# Fitting a nanobody to a polyhydroxyalkanoic acid system protein

How do you grip a patch where greasy and polar side chains sit side by side? That was the problem posed by this target, a polyhydroxyalkanoic acid system family protein from Hyphomicrobiales. Covering its hydrophobic groups could pay, but any polar group buried with them would need a partner to replace water.

Target sequence: MAQPIVVTVSHSLGAAEAQRRIARGLEKGKTELSAVFSAFEADWKANHADLRLVALHQQVTAGLDVFDDVVRVEVSLPWYLSALQDKIAGVLKRQSEKALQIGQG

Starting nanobody: QVQLVESGGGLVQAGDSLRLSCAASGRTFSLYHLGWFRQAPGKERERVASIISLLDLTDYADSVKGRFTISRDNAKRTLYLQMNTLKPEDTAVYYCAAHDSSQQDYWGQGTQVTVSS

Structure prediction before any mutation:
Amino acid sequence: MAQPIVVTVSHSLGAAEAQRRIARGLEKGKTELSAVFSAFEADWKANHADLRLVALHQQVTAGLDVFDDVVRVEVSLPWYLSALQDKIAGVLKRQSEKALQIGQG
Amino acid sequence: QVQLVESGGGLVQAGDSLRLSCAASGRTFSLYHLGWFRQAPGKERERVASIISLLDLTDYADSVKGRFTISRDNAKRTLYLQMNTLKPEDTAVYYCAAHDSSQQDYWGQGTQVTVSS
């Protein structure tokens, strides 16, 4: 049984620039997220990335889609990790915002 | 191996409270990720609440937030679900669940909760 989480981050960069920034951020974020996750892989197909992580020795999968005005991340958690939902969503939102350089950078 | 036995179900009136218990037979209760699920007739089983081993982080289905509380007592090897302000929509068979270090899910046989209006 899985409980999907959906995180959205609005932007005005256009899809091409947003995707470039997200891809760069995933490489940097892999380093910054290593204390939380034991592995991180991203497989891009056009504007979509399949993400594979390991948290608490369990595989966690996510899909990331980059659009002209929003980045959407959907995360699937097994039922026994559902209490980490808010923590994982917060990390993903913060890292996406950082990668997109949406604020005062 | 873990055996889970639920108790505390019954027939109550809307607005009442009820506390479910789940007794676990097994040696490492404190290491289990634990949860309560429910299934109404003709519906899919849904997660009601969960608690992560060692971290005591909890999560609830939106339909029960603020009314239900999951807790556990490691010394008694027992998981609880406190159900307040019960509604007819809460009528279901309630199941205790555990996920252990061997990556297996364990389920109890269920206890019936019926809420009359």

Both chains are numbered sequentially, without antibody numbering conventions. Every structure and outcome here came from a prediction model, and no binding was measured. A script chose the mutations, each time building on the best design so far. The starting nanobody could not be placed on the target with confidence.

## S to T at position 50, L to F at position 57

Enlarging these two CDR2 residues left predicted binding about the same. The binder still had no reliable placement, so there were no contacts to interpret, and the starting design stayed.

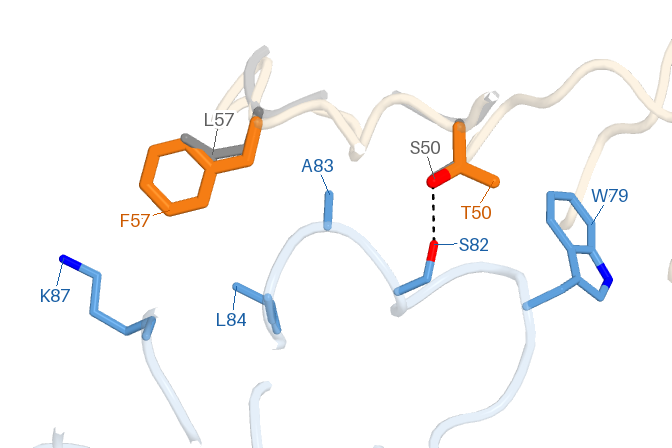
S to T at position 50 and L to F at position 57 near target W79, S82, A83, L84 and K87, with old side chains gray, new ones orange and target residues blue. Throughout, dashed lines are the polar contacts of just the one model drawn; the text goes by what most predictions agree on, which may be fewer bonds.

## S to D at position 50, T to F at 58, H to Y at 99, D to S at 105

With these four mutations, split between CDR2 and CDR3, the design came out behind in the prediction. Its pose remained uncertain, leaving the loss unexplained.

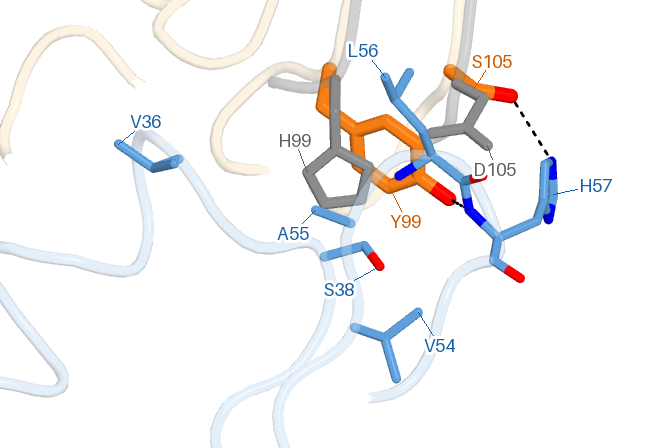
H to Y at position 99 and D to S at 105 near target V36, S38 and V54 through H57, with the old binder laid onto the new pose.

## G to V at position 35, A to D at 97, H to V at 99, D to F at 105

One mutation in CDR1 and three in CDR3 made predicted binding weaker. Again there was no trustworthy interface to inspect, and the set was dropped.

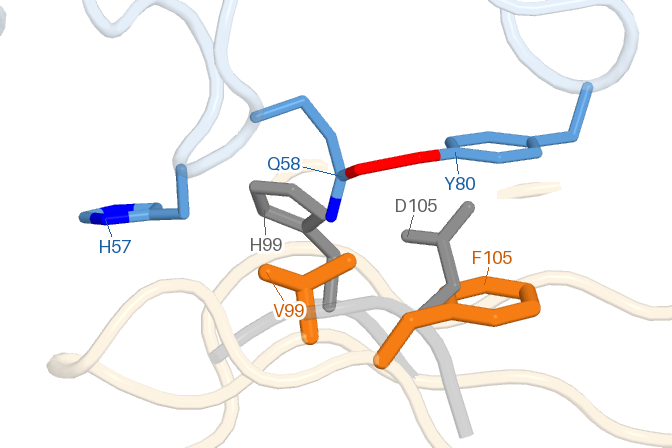
H to V at position 99 and D to F at 105 near target H57, Q58 and Y80, with the old binder superposed on the new pose.

## G to L at position 35, S to F at 50, I to W at 52, A to F at 97

Adding hydrophobic bulk across all three CDRs was expected to reduce affinity. Large greasy groups generally help only where they fit, and these produced no convincing pose. The starting design remained the best so far.

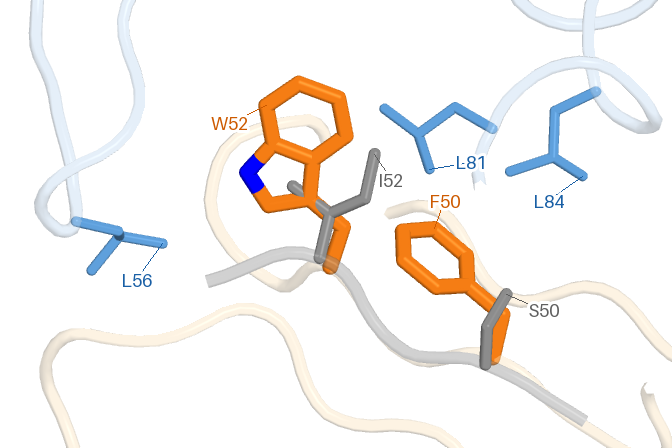
I to W at position 52 and S to F at 50 near target L56, L81 and L84, with the old binder overlaid on the new pose.

## H to S at position 33

Changing H to S at position 33, in CDR1, made predicted binding stronger, and a defined interface appeared. The new serine nestled against the target's W79 and Y80, two aromatic loop residues, and hydrogen-bonded to the Y80 backbone. A plausible reading is that histidine had been too bulky, while serine let the rings approach and supplied a polar partner. This became the best design so far.

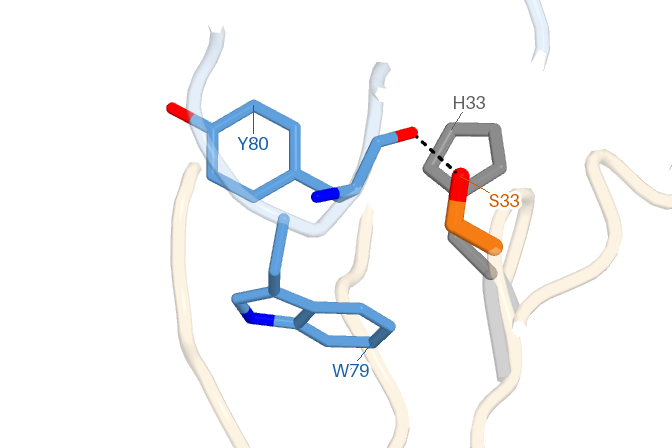
H to S at position 33 beside target W79 and Y80.

## S to G at position 30

Trimming S to G at position 30, also in CDR1, made no real difference to the prediction. Neither residue kept contact with the target, which probably explains the indifference. Serine stayed.

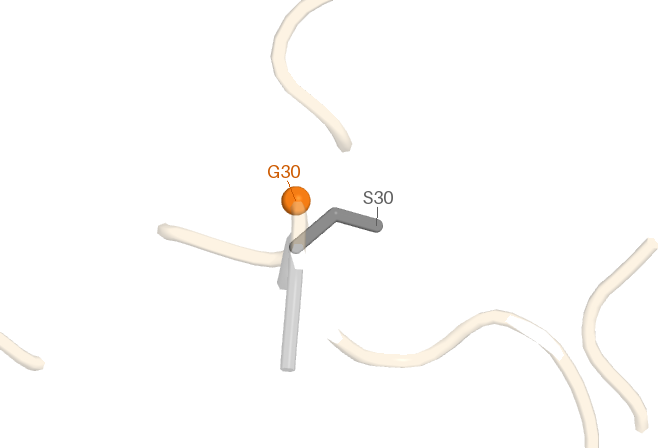
S to G at position 30, with no target residue close enough to draw.

## H to R at position 99

With H to R at position 99, in CDR3, the design came out about level. Histidine had rested against the target's W79 and Y80. Arginine did too, adding hydrogen bonds to target Q58 and Y80, while binder Q103 gained one to the backbone of target H57. The extra bonds brought no clear predicted benefit, and the mutation was not kept.

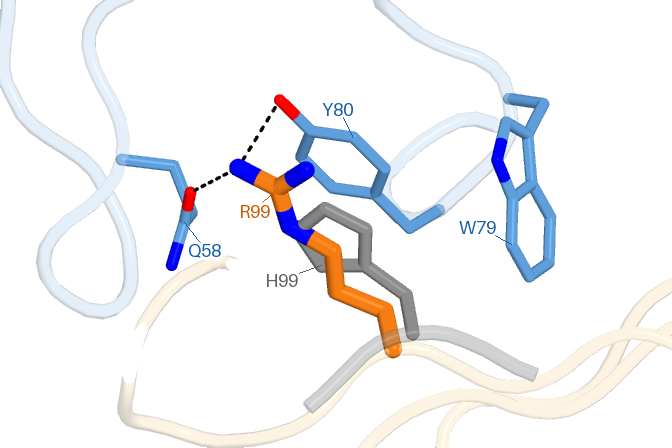
H to R at position 99 among target Q58, W79 and Y80.

## Q to S at position 103

Shortening Q to S at position 103, in CDR3, left expected affinity essentially unchanged. Both residues hydrogen-bonded to Q58, on a strand of the target, suggesting that either polar group could serve. The best design so far stood.

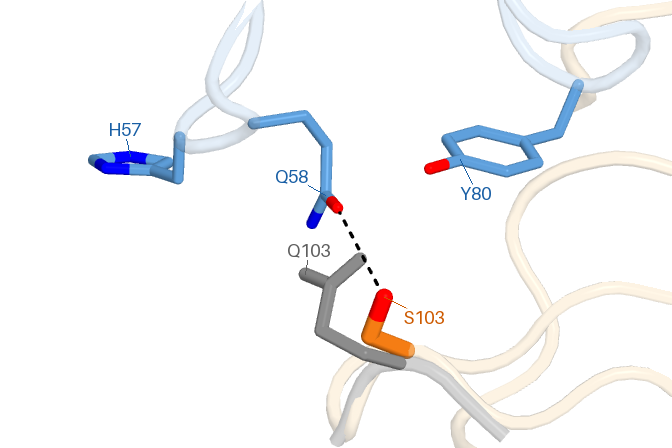
Q to S at position 103 near target H57, Q58 and Y80.

## Y to I at position 32, L to Y at 55, D to S at 100, Q to S at 103

This design, mutated in all three CDRs, was predicted to bind more tightly. In CDR1, isoleucine still leaned on target Q58 but gave up tyrosine's hydrogen bond to it and the contact with target Y80. In CDR2, binder L55 had only grazed target L84, whereas the broader tyrosine lay against both L56 and L84.

In CDR3, the binder's S100 brushed target Q58, which aspartate had not steadily reached, and S103 kept its hydrogen bond. Binder H99 and the backbone of S101 gained bonds to Q58 as well, while framework R47 lost contact with target S82. Better leucine coverage and a rearranged polar network may both have helped, but no single mutation could be credited. All four were carried forward.

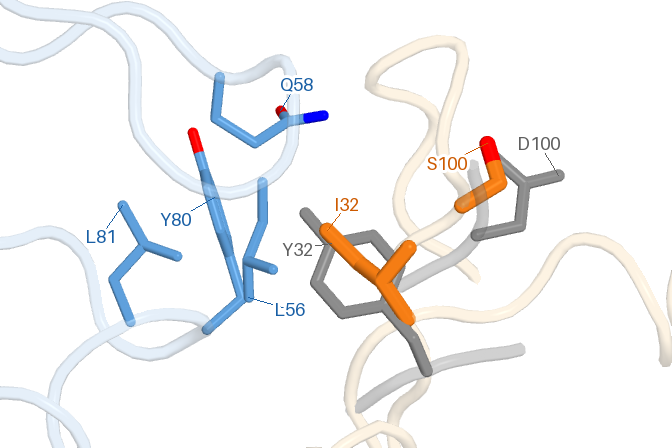
Y to I at position 32 and D to S at 100 near target L56, Q58, Y80 and L81.

## I to F at position 52, L to I at 57

This CDR2 pair was predicted to bind more weakly and was discarded. Binder I52 had fitted among the target's L56, L81, A83 and L84, but phenylalanine held only L56 and L84. At binder position 57, isoleucine sat against target A83 and K87, where leucine had skimmed A83 and L84. Perhaps a flat ring suited the hydrophobic cluster less well, though either mutation could have been responsible.

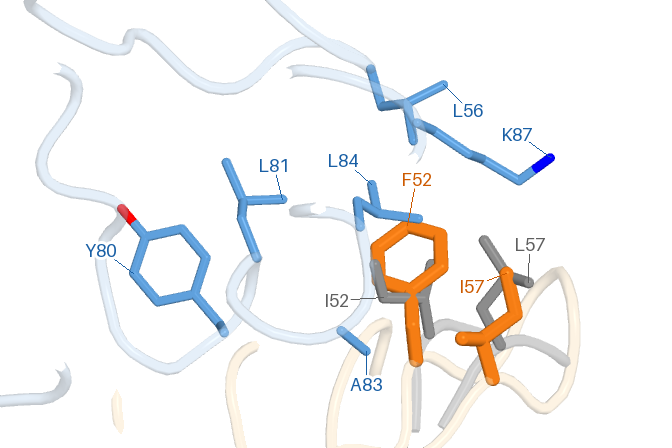
I to F at position 52 and L to I at 57 near target L56, Y80, L81, A83, L84 and K87.

## S to G at position 50

Predicted binding held steady with S to G at position 50, in CDR2. Glycine gave up serine's contact with target W79 and its hydrogen bond to target S82. Other binder residues may have compensated, since R47 bonded to S82 and the W79 backbone, and D105 met W79. Serine was retained.

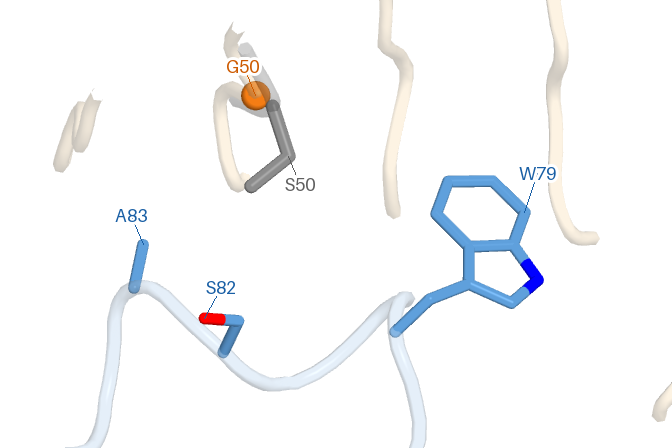
S to G at position 50 beside target W79, S82 and A83.

## S to T at position 100

Swapping S to T at position 100, in CDR3, produced a virtual tie in the prediction. Both residues only brushed target Q58, so the extra methyl apparently had little to do. It was not adopted.

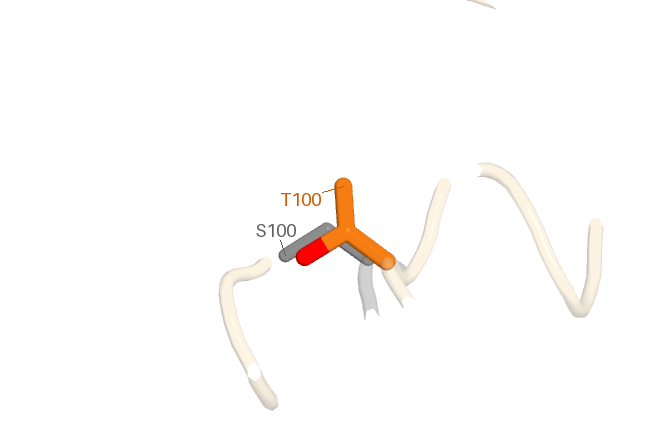
S to T at position 100, with no target residue near enough to show.

## H to R at position 99, S to E at 101

Together, these CDR3 mutations were expected to enhance affinity, and both were kept. Arginine preserved histidine's hydrogen bond to target Q58 and its contacts with W79 and Y80, while adding a bond to Y80 and lying along Q58. Glutamate retained the backbone bond to Q58 and reached target H57. The backbone of binder S100 now bonded to Q58 too.

Recall that arginine alone had made no clear difference in an earlier background. The gain could therefore have come from glutamate, from the pairing, or from arginine's changed surroundings.

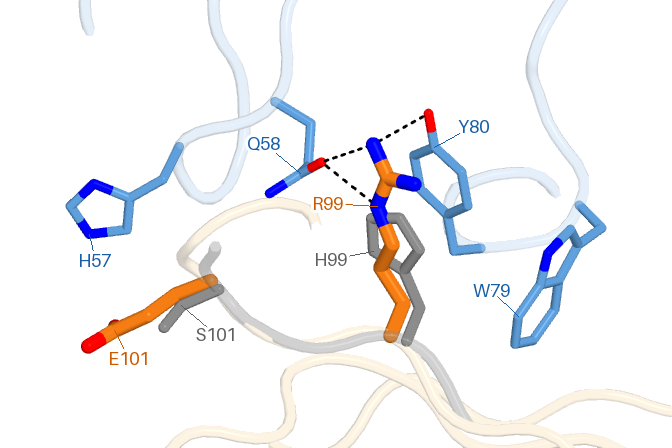
H to R at position 99 and S to E at 101 near target H57, Q58, W79 and Y80.

## L to V at position 54, Q to V at 104

These two valines left predicted affinity about where it was. In CDR2, V54 met target L56 more fully than leucine had, and binder Y55 regained a contact with L56 that had lapsed. Position 104, in CDR3, stayed clear of the target either way. The closer fit earned no evident advantage, and neither valine was kept.

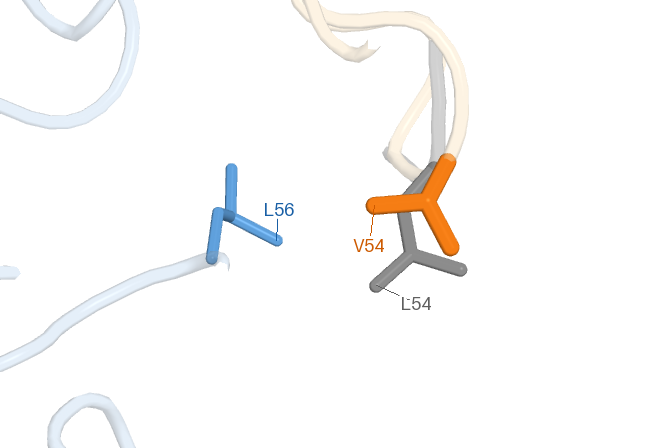
L to V at position 54 beside target L56.

## I to N at position 32, L to K at 34, I to V at 52, L to R at 57

With these CDR1 and CDR2 mutations, predicted binding was far weaker. Binder N32 left target Q58 and only skimmed L56 and H57, while K34, like leucine, hardly reached target W79. Binder V52 kept target A83 and L84 but lost L56 and L81. Binder R57 preserved leucine's current contacts with target A83 and K87, but brought a positive charge close to that lysine. The binder's S33 and S50 also lost their hold on W79. Thinner hydrophobic contact and charge repulsion probably both hurt, and the set was dropped.

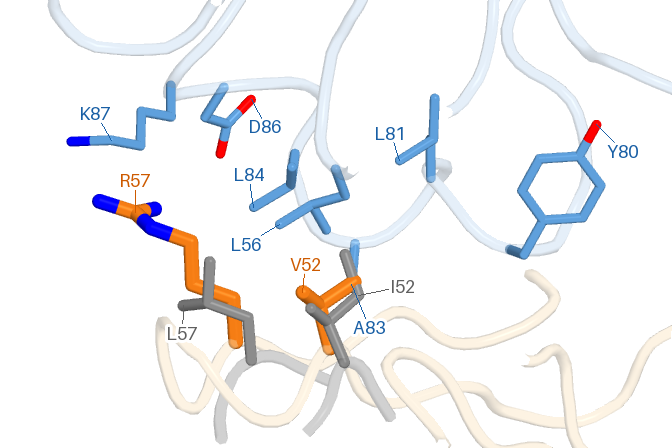
I to V at position 52 and L to R at 57 near target L56, Y80, L81, A83, L84, D86 and K87.

## I to F at position 32, L to F at 54, L to I at 57, S to N at 100

This combination, spanning all three CDRs, came out far behind in the prediction. Binder F32 reached target L56 and L81 in addition to Q58, but F54 lost leucine's light touch on L56, I57 kept A83 without K87, and N100 lost the backbone bond to Q58.

Elsewhere, binder I52 lost target L81, S50 lost W79, and Y55 traded L84 for L56, while R47 gained S82. The added bulk may have displaced established contacts, though no one mutation could be blamed. None was kept.

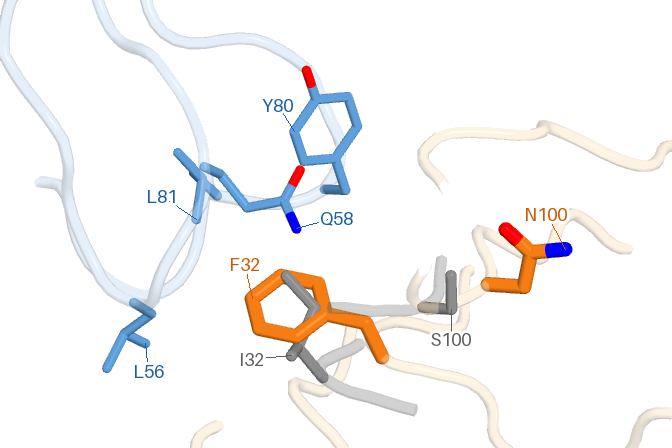
I to F at position 32 and S to N at 100 near target L56, Q58, Y80 and L81.

## The resulting design and what the target asked of it

The overall best design carried I32, S33, Y55, R99, S100, E101 and S103. It came out far ahead of the start in the prediction, with a moderately confident interface.

Final nanobody: QVQLVESGGGLVQAGDSLRLSCAASGRTFSLISLGWFRQAPGKERERVASIISLYDLTDYADSVKGRFTISRDNAKRTLYLQMNTLKPEDTAVYYCAARSESSQDYWGQGTQVTVSS

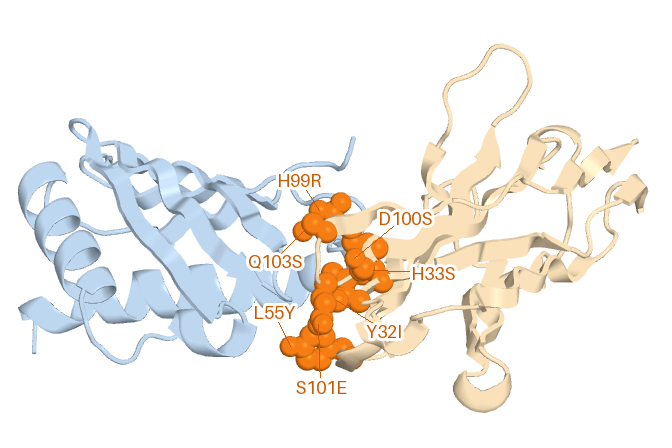
The whole final complex, with the target pale blue, the binder pale orange and side chains that differ from the start as orange spheres.

The predictions favored room for the target's W79 and Y80. A small polar serine at binder position 33 was the only mutation to help on its own, and binder F37, R47, S50, A97 and R99 also surrounded W79. Around target Q58, they favored hydrogen-bonding partners from CDR3, namely R99, S103 and the backbone at 100 and 101, with binder I32 alongside and E101 against target H57.

On the target's L56 and the stretch from L81 to K87, they favored well-fitted hydrophobic groups from the binder: isoleucine at 52, tyrosine at 55 and leucine at 57, with D59 hydrogen-bonding to target S82 and Q85. The things to avoid, inferred only from combined mutations, were resizing I52, adding bulk in several places at once, and placing a positive charge beside the target's K87.